# Fitting a minibinder to a Burkholderia inclusion body protein

The surface we will look at was a patch of strands, rich in hydrophobic and aromatic side chains and bordered by loops carrying several acidic residues. It belonged to our target, an inclusion body protein from Burkholderia, and an 82-residue minibinder covered it with its second and third helices.

The target: MATINILVAVNVANAVTESTNNGQNVANYVYMMDDVIVDDINKPNTTEGTDELLTYCNSGDTLRWTVYSIDPDQHVKITGITGEILKKLNFEPSADNNAQTVWSGTVQGIGDKVQYSLQLLLNNHTPGCFDPHVTSTYGTSAKR

The starting binder: SIKTKEEQKKEFLDIIEKYEKSDSKKEKLRLIERQSNSIKEAIPAVQKGHKELTPLVEIGFEIKRALNAGATNFDELKKMLQ

Computed backbone of the complex, before any changes:
């Protein structure tokens, strides 16, 4: 069992503008990375640094998201985690702090490219969302 | 301790230049990890009031993306660091 840390960085001001004008998918202003080590340079995780991160883990691992506004004068929090992850991985996410900037849950199943949606509240008034993925197996993930 | 804006630019440039010159897969993986650690240090520094680092956080993620994708041309990223 391991804890996989997933960092979510948001350009909040631009995400607010995008959500207001073009719809709540704010993926263009989200950057993600996790602490899973890829041992084979010939198969790099090309999803790191993007909004569509594919995180590799094992059943029994804890996934922990921490969300940051890149500009510290702006605000972002996670208001929910939805999607295929809930049923396929028997996943019950919850906020770990009162600010709702840290969320976690335990993976209880296996699946390939299981979709989830991070629901965000930007500057305490503007909703936003985007849809990353998780692959869960019975193997061992090395932590970075 | 917390890097200045110029120190953070130099750290990113050093990673890029070493990645460009390396023929070692193991060295390239270490450089990818070093970039990730540098981003993870810059974010809390910005949150603690070092706002001059703010534009470098986004550039840092763009560098990470390029390294992970096995990019061979870093001219645009180097220009962003000027």
């Amino acid at each position: 069992m391991a804890t996989i840390n997933i960092l979510v960085a948001v350009n909040v001001a631009n995400a607010v503008t995008e959500s207001t004008n073009n719809g709540q998918n704010v993926a263009n202003y989200v950057y993600m990375m996790d602490d899973v080590i890829v041992d084979d340079i010939n198969k790099p995780n090309t999803t790191e640094g993007t909004d569509e991160l594919l995180t590799y883990c094992n059943s029994g691992d804890t996934l922990r998201w921490t969300v940051y506004s890149i500009d510290p004068d702006q605000h972002v929090k996670i208001t929910g985690i939805t999607g295929e992850i809930l049923k396929k991985l028997n996943f019950e996410p919850s906020a770990d702090n009162n600010a709702q900037t840290v969320w976690s849950g335990t993976v209880q199943g296996i699946g390939d490219k299981v979709q989830y949606s991070l629901q965000l509240l930007l500057n305490n008034h503007t909703p936003g969302c985007f849809d990353p993925h998780v692959t869960s197996t019975y193997g061992t993930s090395a932590k970075r | 301790s917390i890097k200045t804006k110029e120190e953070q630019k130099k750290e990113f440039l050093d990673i890029i230049e070493k990645y460009e010159k390396s023929d070692s897969k193991k060295e390239k993986l270490r450089l990818i990890e070093r970039q990730s650690n540098s981003i993870k240090e810059a974010i809390p520094a910005v949150q603690k009031g070092h706002k001059e680092l703010t534009p470098l956080v986004e550039i840092g993620f763009e560098i990470k993306r390029a390294l992970n994708a096995g990019a061979t041309n870093f001219d645009e990223l180097k220009k962003m660091l000027q």

Every structure and every verdict on binding here was computed, not measured. Each candidate was made from the working design, meaning the best so far, and compared with it. Residues are the binder's unless I assign them to the target.

## Around the target's strands

The first candidate combined I43G and R65K. Should the pair be adopted, the prediction ran, the target would be held more weakly. On helix 2, I43 had rested against target L7 and Y68, whereas glycine only grazed the tyrosine. On helix 3, lysine kept arginine's contact with target T50 but lost its hydrogen bond to the backbone of target G49. Either change could have been responsible.

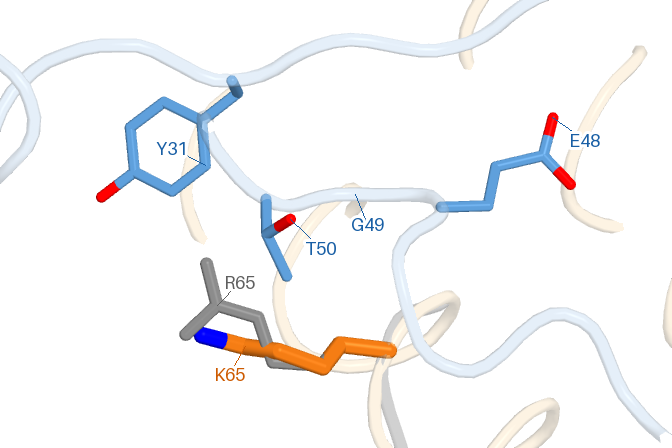
R65K beside target Y31, E48, G49 and T50, with the old side chain gray, the new one orange and target residues blue. The close-ups each come from a single predicted structure, whose polar contacts are dashed; a bond that most other predictions lack is treated as absent in the text.

So, S36T with V57A versus the working design: the candidate was predicted to bind far more weakly. Threonine, on helix 2, gained packing against target M33 and E48, while alanine, on helix 3, nearly lost valine's contact with target I70. I43 and F61 also came away from target L7. Thinner hydrophobic packing was a plausible cause.

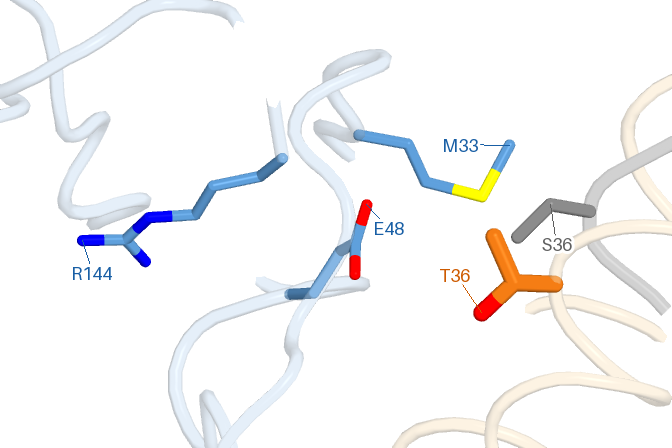
S36T with target M33, E48 and R144.

Applied alone to the working design, R65K favored predicted binding and was carried forward. Lysine gave up the backbone hydrogen bond but lay against target Y31, G49 and T50, so its flexible chain may have fitted that corner better. This also pointed to I43G as the liability in the first candidate.

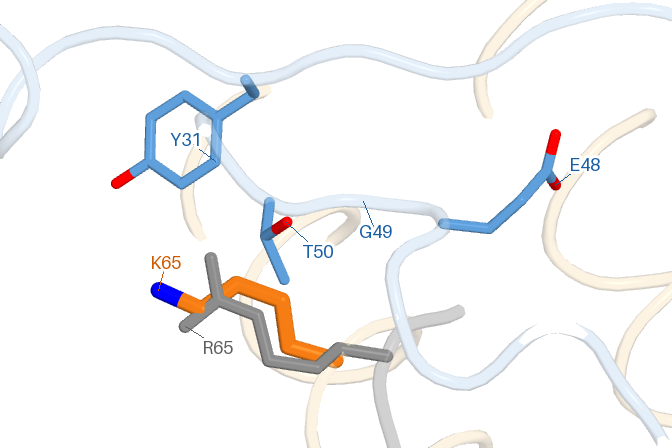
R65K with target Y31, E48, G49 and T50.

With K40N and F61Q, modelled affinity seemed far lower than the working design's. K40 had touched target M33, and the F61 ring had covered target A9, Y31 and M33. The candidate could not be placed reliably on the target. I would suspect the polar amide facing a greasy patch, though neither replacement was tested alone.

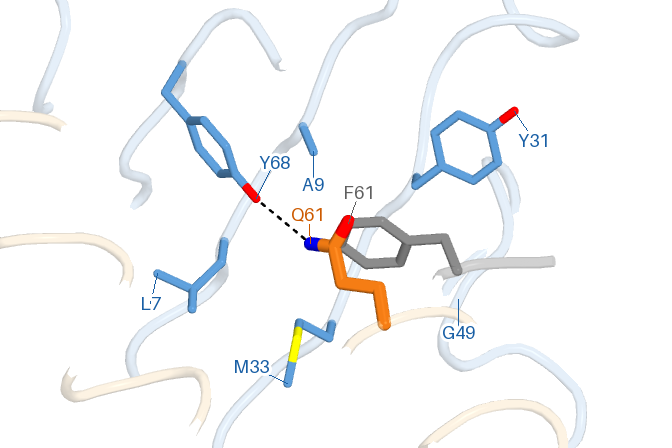
F61Q with target L7, A9, Y31, M33, G49 and Y68.

For S36G with N68R, the computed verdict was probably a much worse binder. Glycine removed a hydrogen bond to target R144, and it generally destabilizes helices. On helix 3, N68 had touched target T46 and hydrogen-bonded to the backbone of target E48; arginine merely leaned against that glutamate.

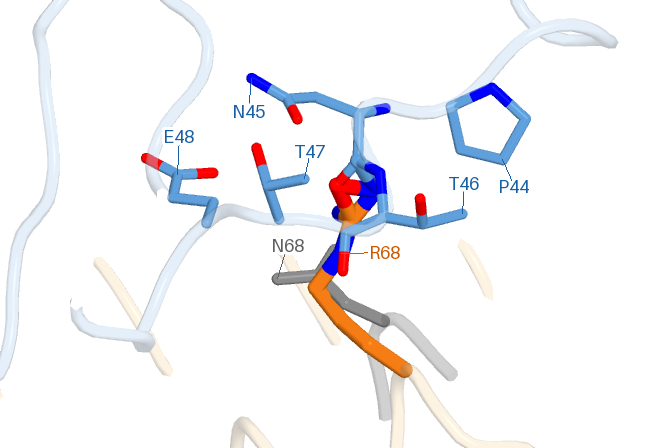
N68R with target P44, N45, T46, T47 and E48.

With I43L and P44D, predicted affinity rose above the working design's, and both replacements were kept. Leucine met target L7 and Y68 just as isoleucine had, and position 44 made no lasting contact either way, so the contacts did not explain the gain. Both new residues generally suit a helix better than the old ones, which may have helped.

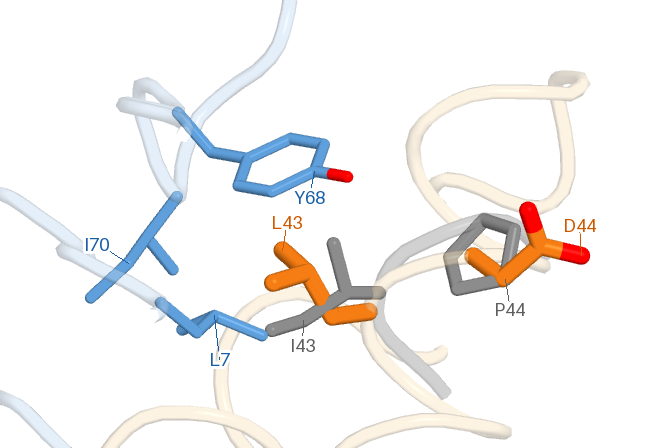
I43L and P44D with target L7, Y68 and I70.

## The long acidic loop

Should D14E and L29K be adopted, the target was expected to be held about equally tightly, and the working design stayed as it was. Position 14, on helix 1, had no stable contact before or after. On helix 2, position 29 traded packing against target I41 and P44 for a hydrogen bond to the backbone of target V38, perhaps an even exchange.

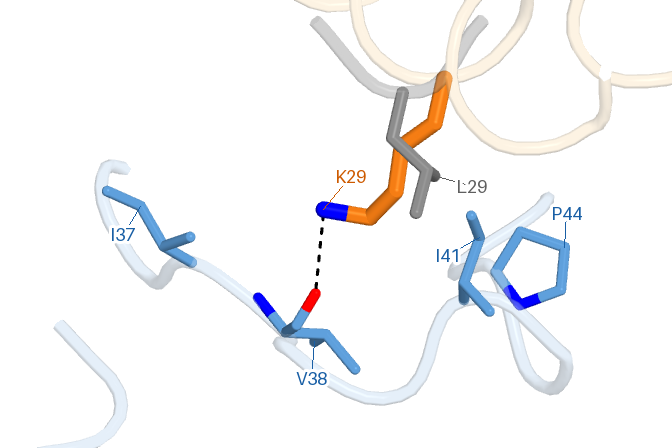
L29K with target I37, V38, I41 and P44.

So, L29F with N68Q versus the working design: predicted binding was about the same, and neither was kept. Phenylalanine left leucine's partners and only brushed target I37. Glutamine rested against target E48 without asparagine's backbone hydrogen bond. Apparently these particular loop contacts could be spared.

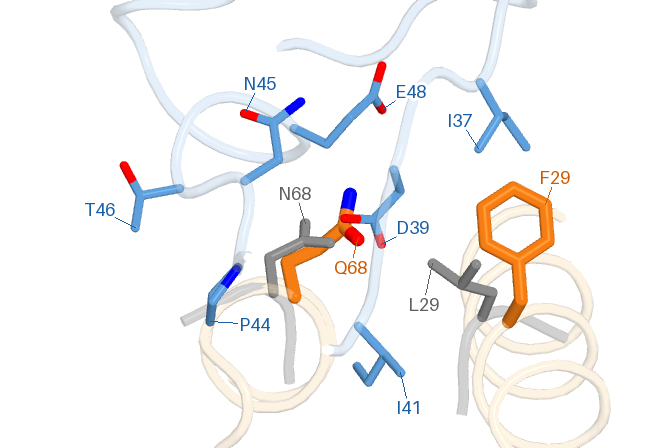
N68Q and L29F with target I37, D39, I41, P44, N45, T46 and E48.

## The central patch and its rim

Applied together, E58D and F61Y strongly disfavored predicted binding. E58, on helix 3, had hydrogen-bonded to target N11 and Y31; the shorter aspartate kept only the first bond. Tyrosine retained phenylalanine's partners and added target I70, while I39 lost target M33. The shortened acid or a hydroxyl in a hydrophobic site could each have been costly.

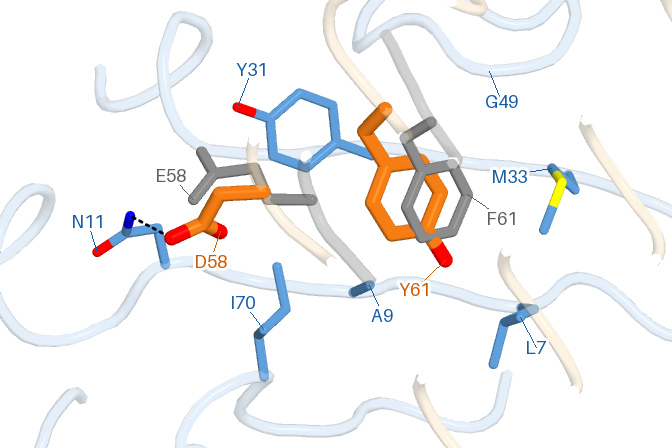
F61Y and E58D with target L7, A9, N11, Y31, M33, G49 and I70.

When E58D was paired with F61R, computed affinity seemed far lower than the working design's. No trustworthy arrangement emerged from which to read new contacts. Burying a charge against target A9, Y31 and M33 would presumably be expensive, but E58D remained a suspect too.

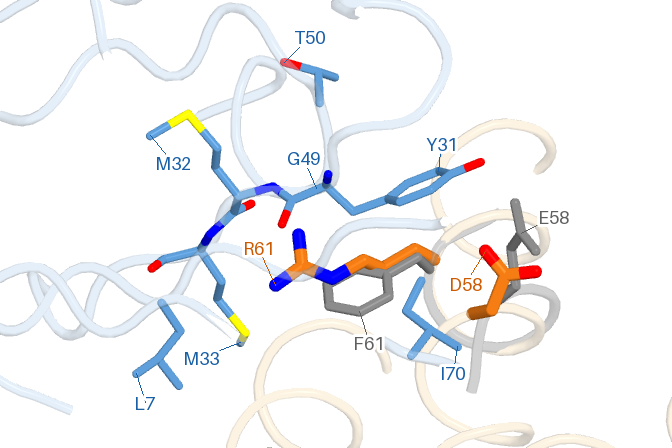
F61R and E58D with target L7, Y31, M32, M33, G49, T50 and I70.

Q47Y was predicted to be, in all likelihood, a neutral change, and was left behind. At this helix 2 position, both residues lay against target Y68 and hydrogen-bonded to the backbone of target S69. The ring also reached target P72, to no evident benefit.

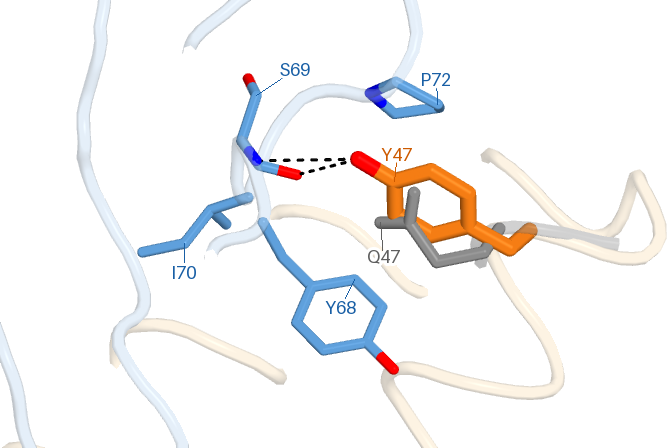
Q47Y with target Y68, S69, I70 and P72.

With E58R and N68R, predicted affinity sank far below the working design's. R58 still touched target Y31 but made neither of glutamate's hydrogen bonds. R68 exchanged a backbone hydrogen bond for a salt bridge with target E48. That new charge pair was evidently not enough to rescue the combination.

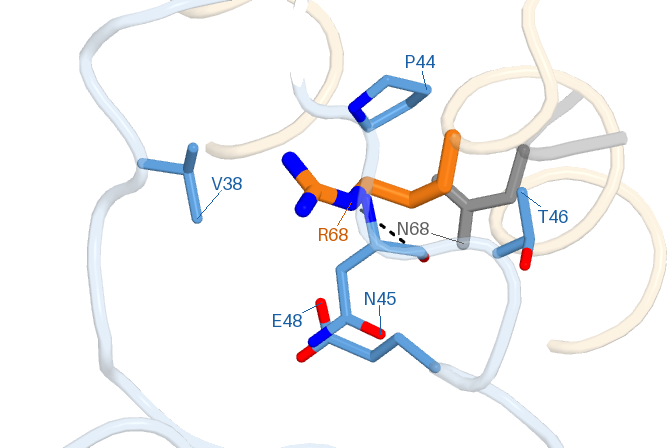
N68R with target V38, P44, N45, T46 and E48.

Should E58S be adopted alone, the target was predicted to be held more weakly. Serine lost the hydrogen bonds to target N11 and Y31 and scarcely reached target Y31 and I70. With position 58 isolated, we could infer that glutamate's reach was useful, whether for bonding or for packing.

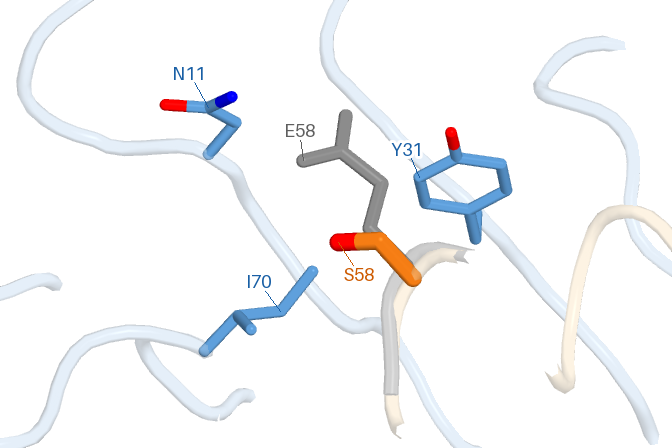
E58S with target N11, Y31 and I70.

So, K51I versus the working design: the candidate was modelled as binding far more weakly. K51, on helix 3, had lain against target P72 and formed a salt bridge with target D73. With isoleucine, the binder's placement became uncertain, suggesting that this charge pair helped anchor the rim.

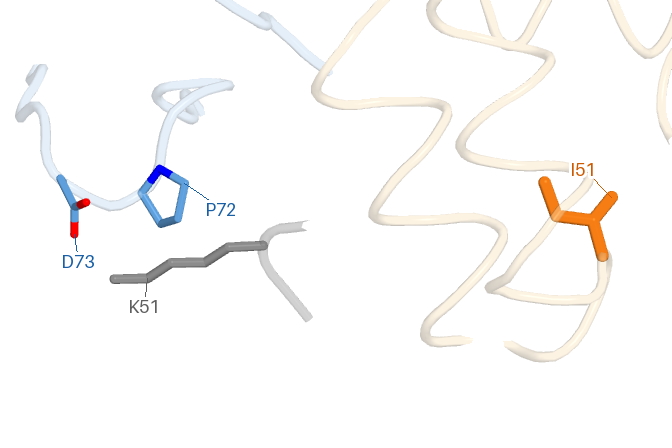
K51I laid onto the earlier design's pose, with target P72 and D73.

Applied to the working design, L43F with F61I heavily disfavored predicted binding. L43 had covered target L7 and Y68, and F61 target A9, Y31 and M33; the candidate had no dependable placement. Both sites stayed hydrophobic, so shape probably mattered at one or both.

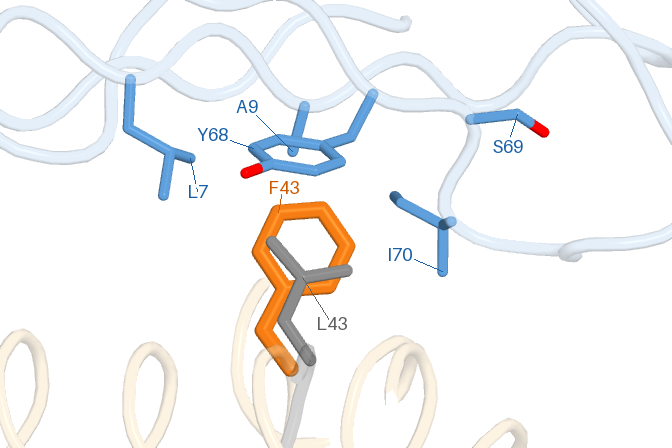
L43F with target L7, A9, Y68, S69 and I70.

## Where the strands meet the loops

With S36K and K64L, predicted affinity appeared higher than the working design's, and both were carried forward. S36 had hardly touched target M33. Lysine packed against it, hydrogen-bonded to the backbones of target D34 and V36, and formed a salt bridge with target E48. On helix 3, position 64 surrendered its own bridge to that glutamate but still touched it and target M33. The charge pairing thus moved between helices, though neither replacement could claim the credit alone.

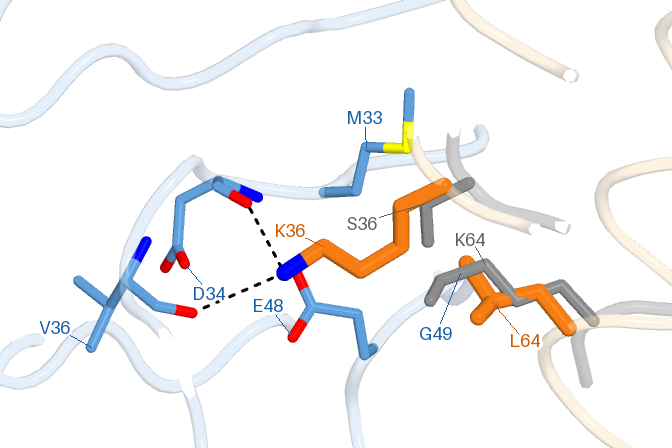
K64L and S36K with target M33, D34, V36, E48 and G49.

For L29A, the computed verdict was probably a neutral change, and leucine stayed. It had lain along target V38, D39, D40 and I41, whereas alanine made no persistent contact. As with lysine and phenylalanine here, leucine's packing appeared to count for little.

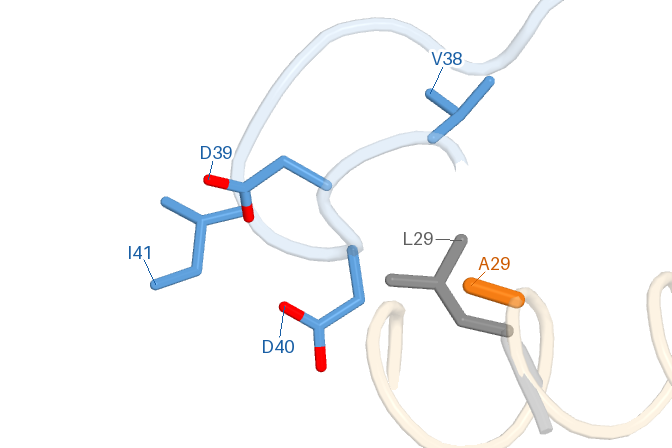
L29A with target V38, D39, D40 and I41.

With E58P and K65R, predicted affinity stayed roughly level with the working design's, and neither was adopted. Proline touched target Y31 but lost both hydrogen bonds, while arginine regained its bond to the backbone of target G49. Glutamate's bonds were therefore dispensable in this setting. Proline's packing or the arginine may have compensated, but the contacts did not settle it.

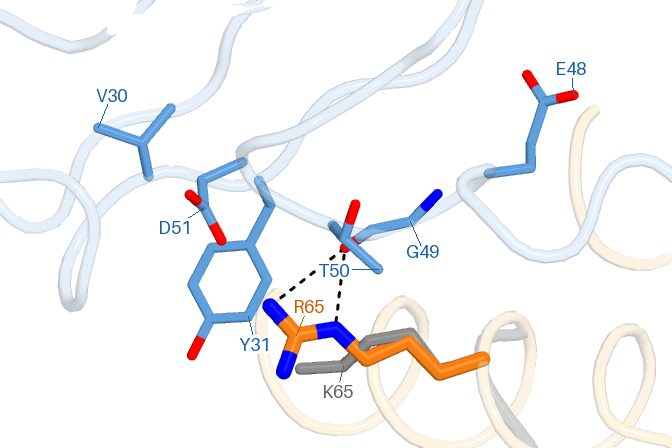
K65R with target V30, Y31, E48, G49, T50 and D51.

Should K40F and Q47Y be adopted, the target was expected to be held about as tightly, so the working design stood. Phenylalanine met target L7 as lysine had, suggesting that position 40 did not need its charge. Tyrosine again added target P72 without an apparent gain.

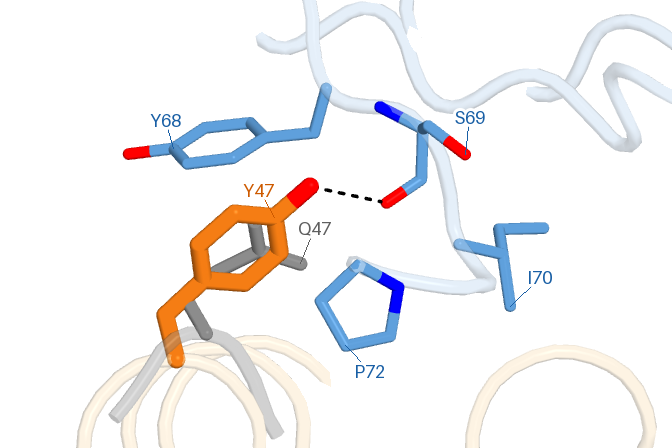
Q47Y with target Y68, S69, I70 and P72.

## The whole interface

The best design carried S36K, I43L, P44D, K64L and R65K, and was predicted to bind far better than the starting one.

Its sequence: SIKTKEEQKKEFLDIIEKYEKSDSKKEKLRLIERQKNSIKEALDAVQKGHKELTPLVEIGFEILKALNAGATNFDELKKMLQ

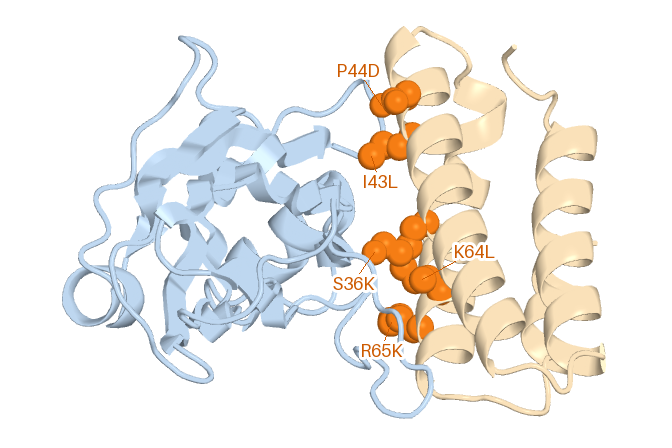
The final complex, with the target pale blue, the binder pale orange and side chains that differ from the start as orange spheres.

What, then, did this target want? Over its strands, the predictions favored closely fitted hydrophobic side chains: F61 on target A9, Y31 and M33, and L43 on target L7 and Y68, with V57 nearby on target I70. Around that core they favored lysines, with K51 pairing with target D73, K65 lying along target G49 and T50, and K36, accompanied by L64, pairing with target E48. Glutamate was a dependable choice at 58, although proline was tolerated alongside K65R. Positions 29, 40 and 47 allowed some latitude.

The predictions argued against replacing K51 with isoleucine or trimming E58 to serine. On the less direct evidence of paired replacements, they also argued against changing F61, shrinking V57, putting glycine at 36 or 43, and placing arginine at 58 or 68.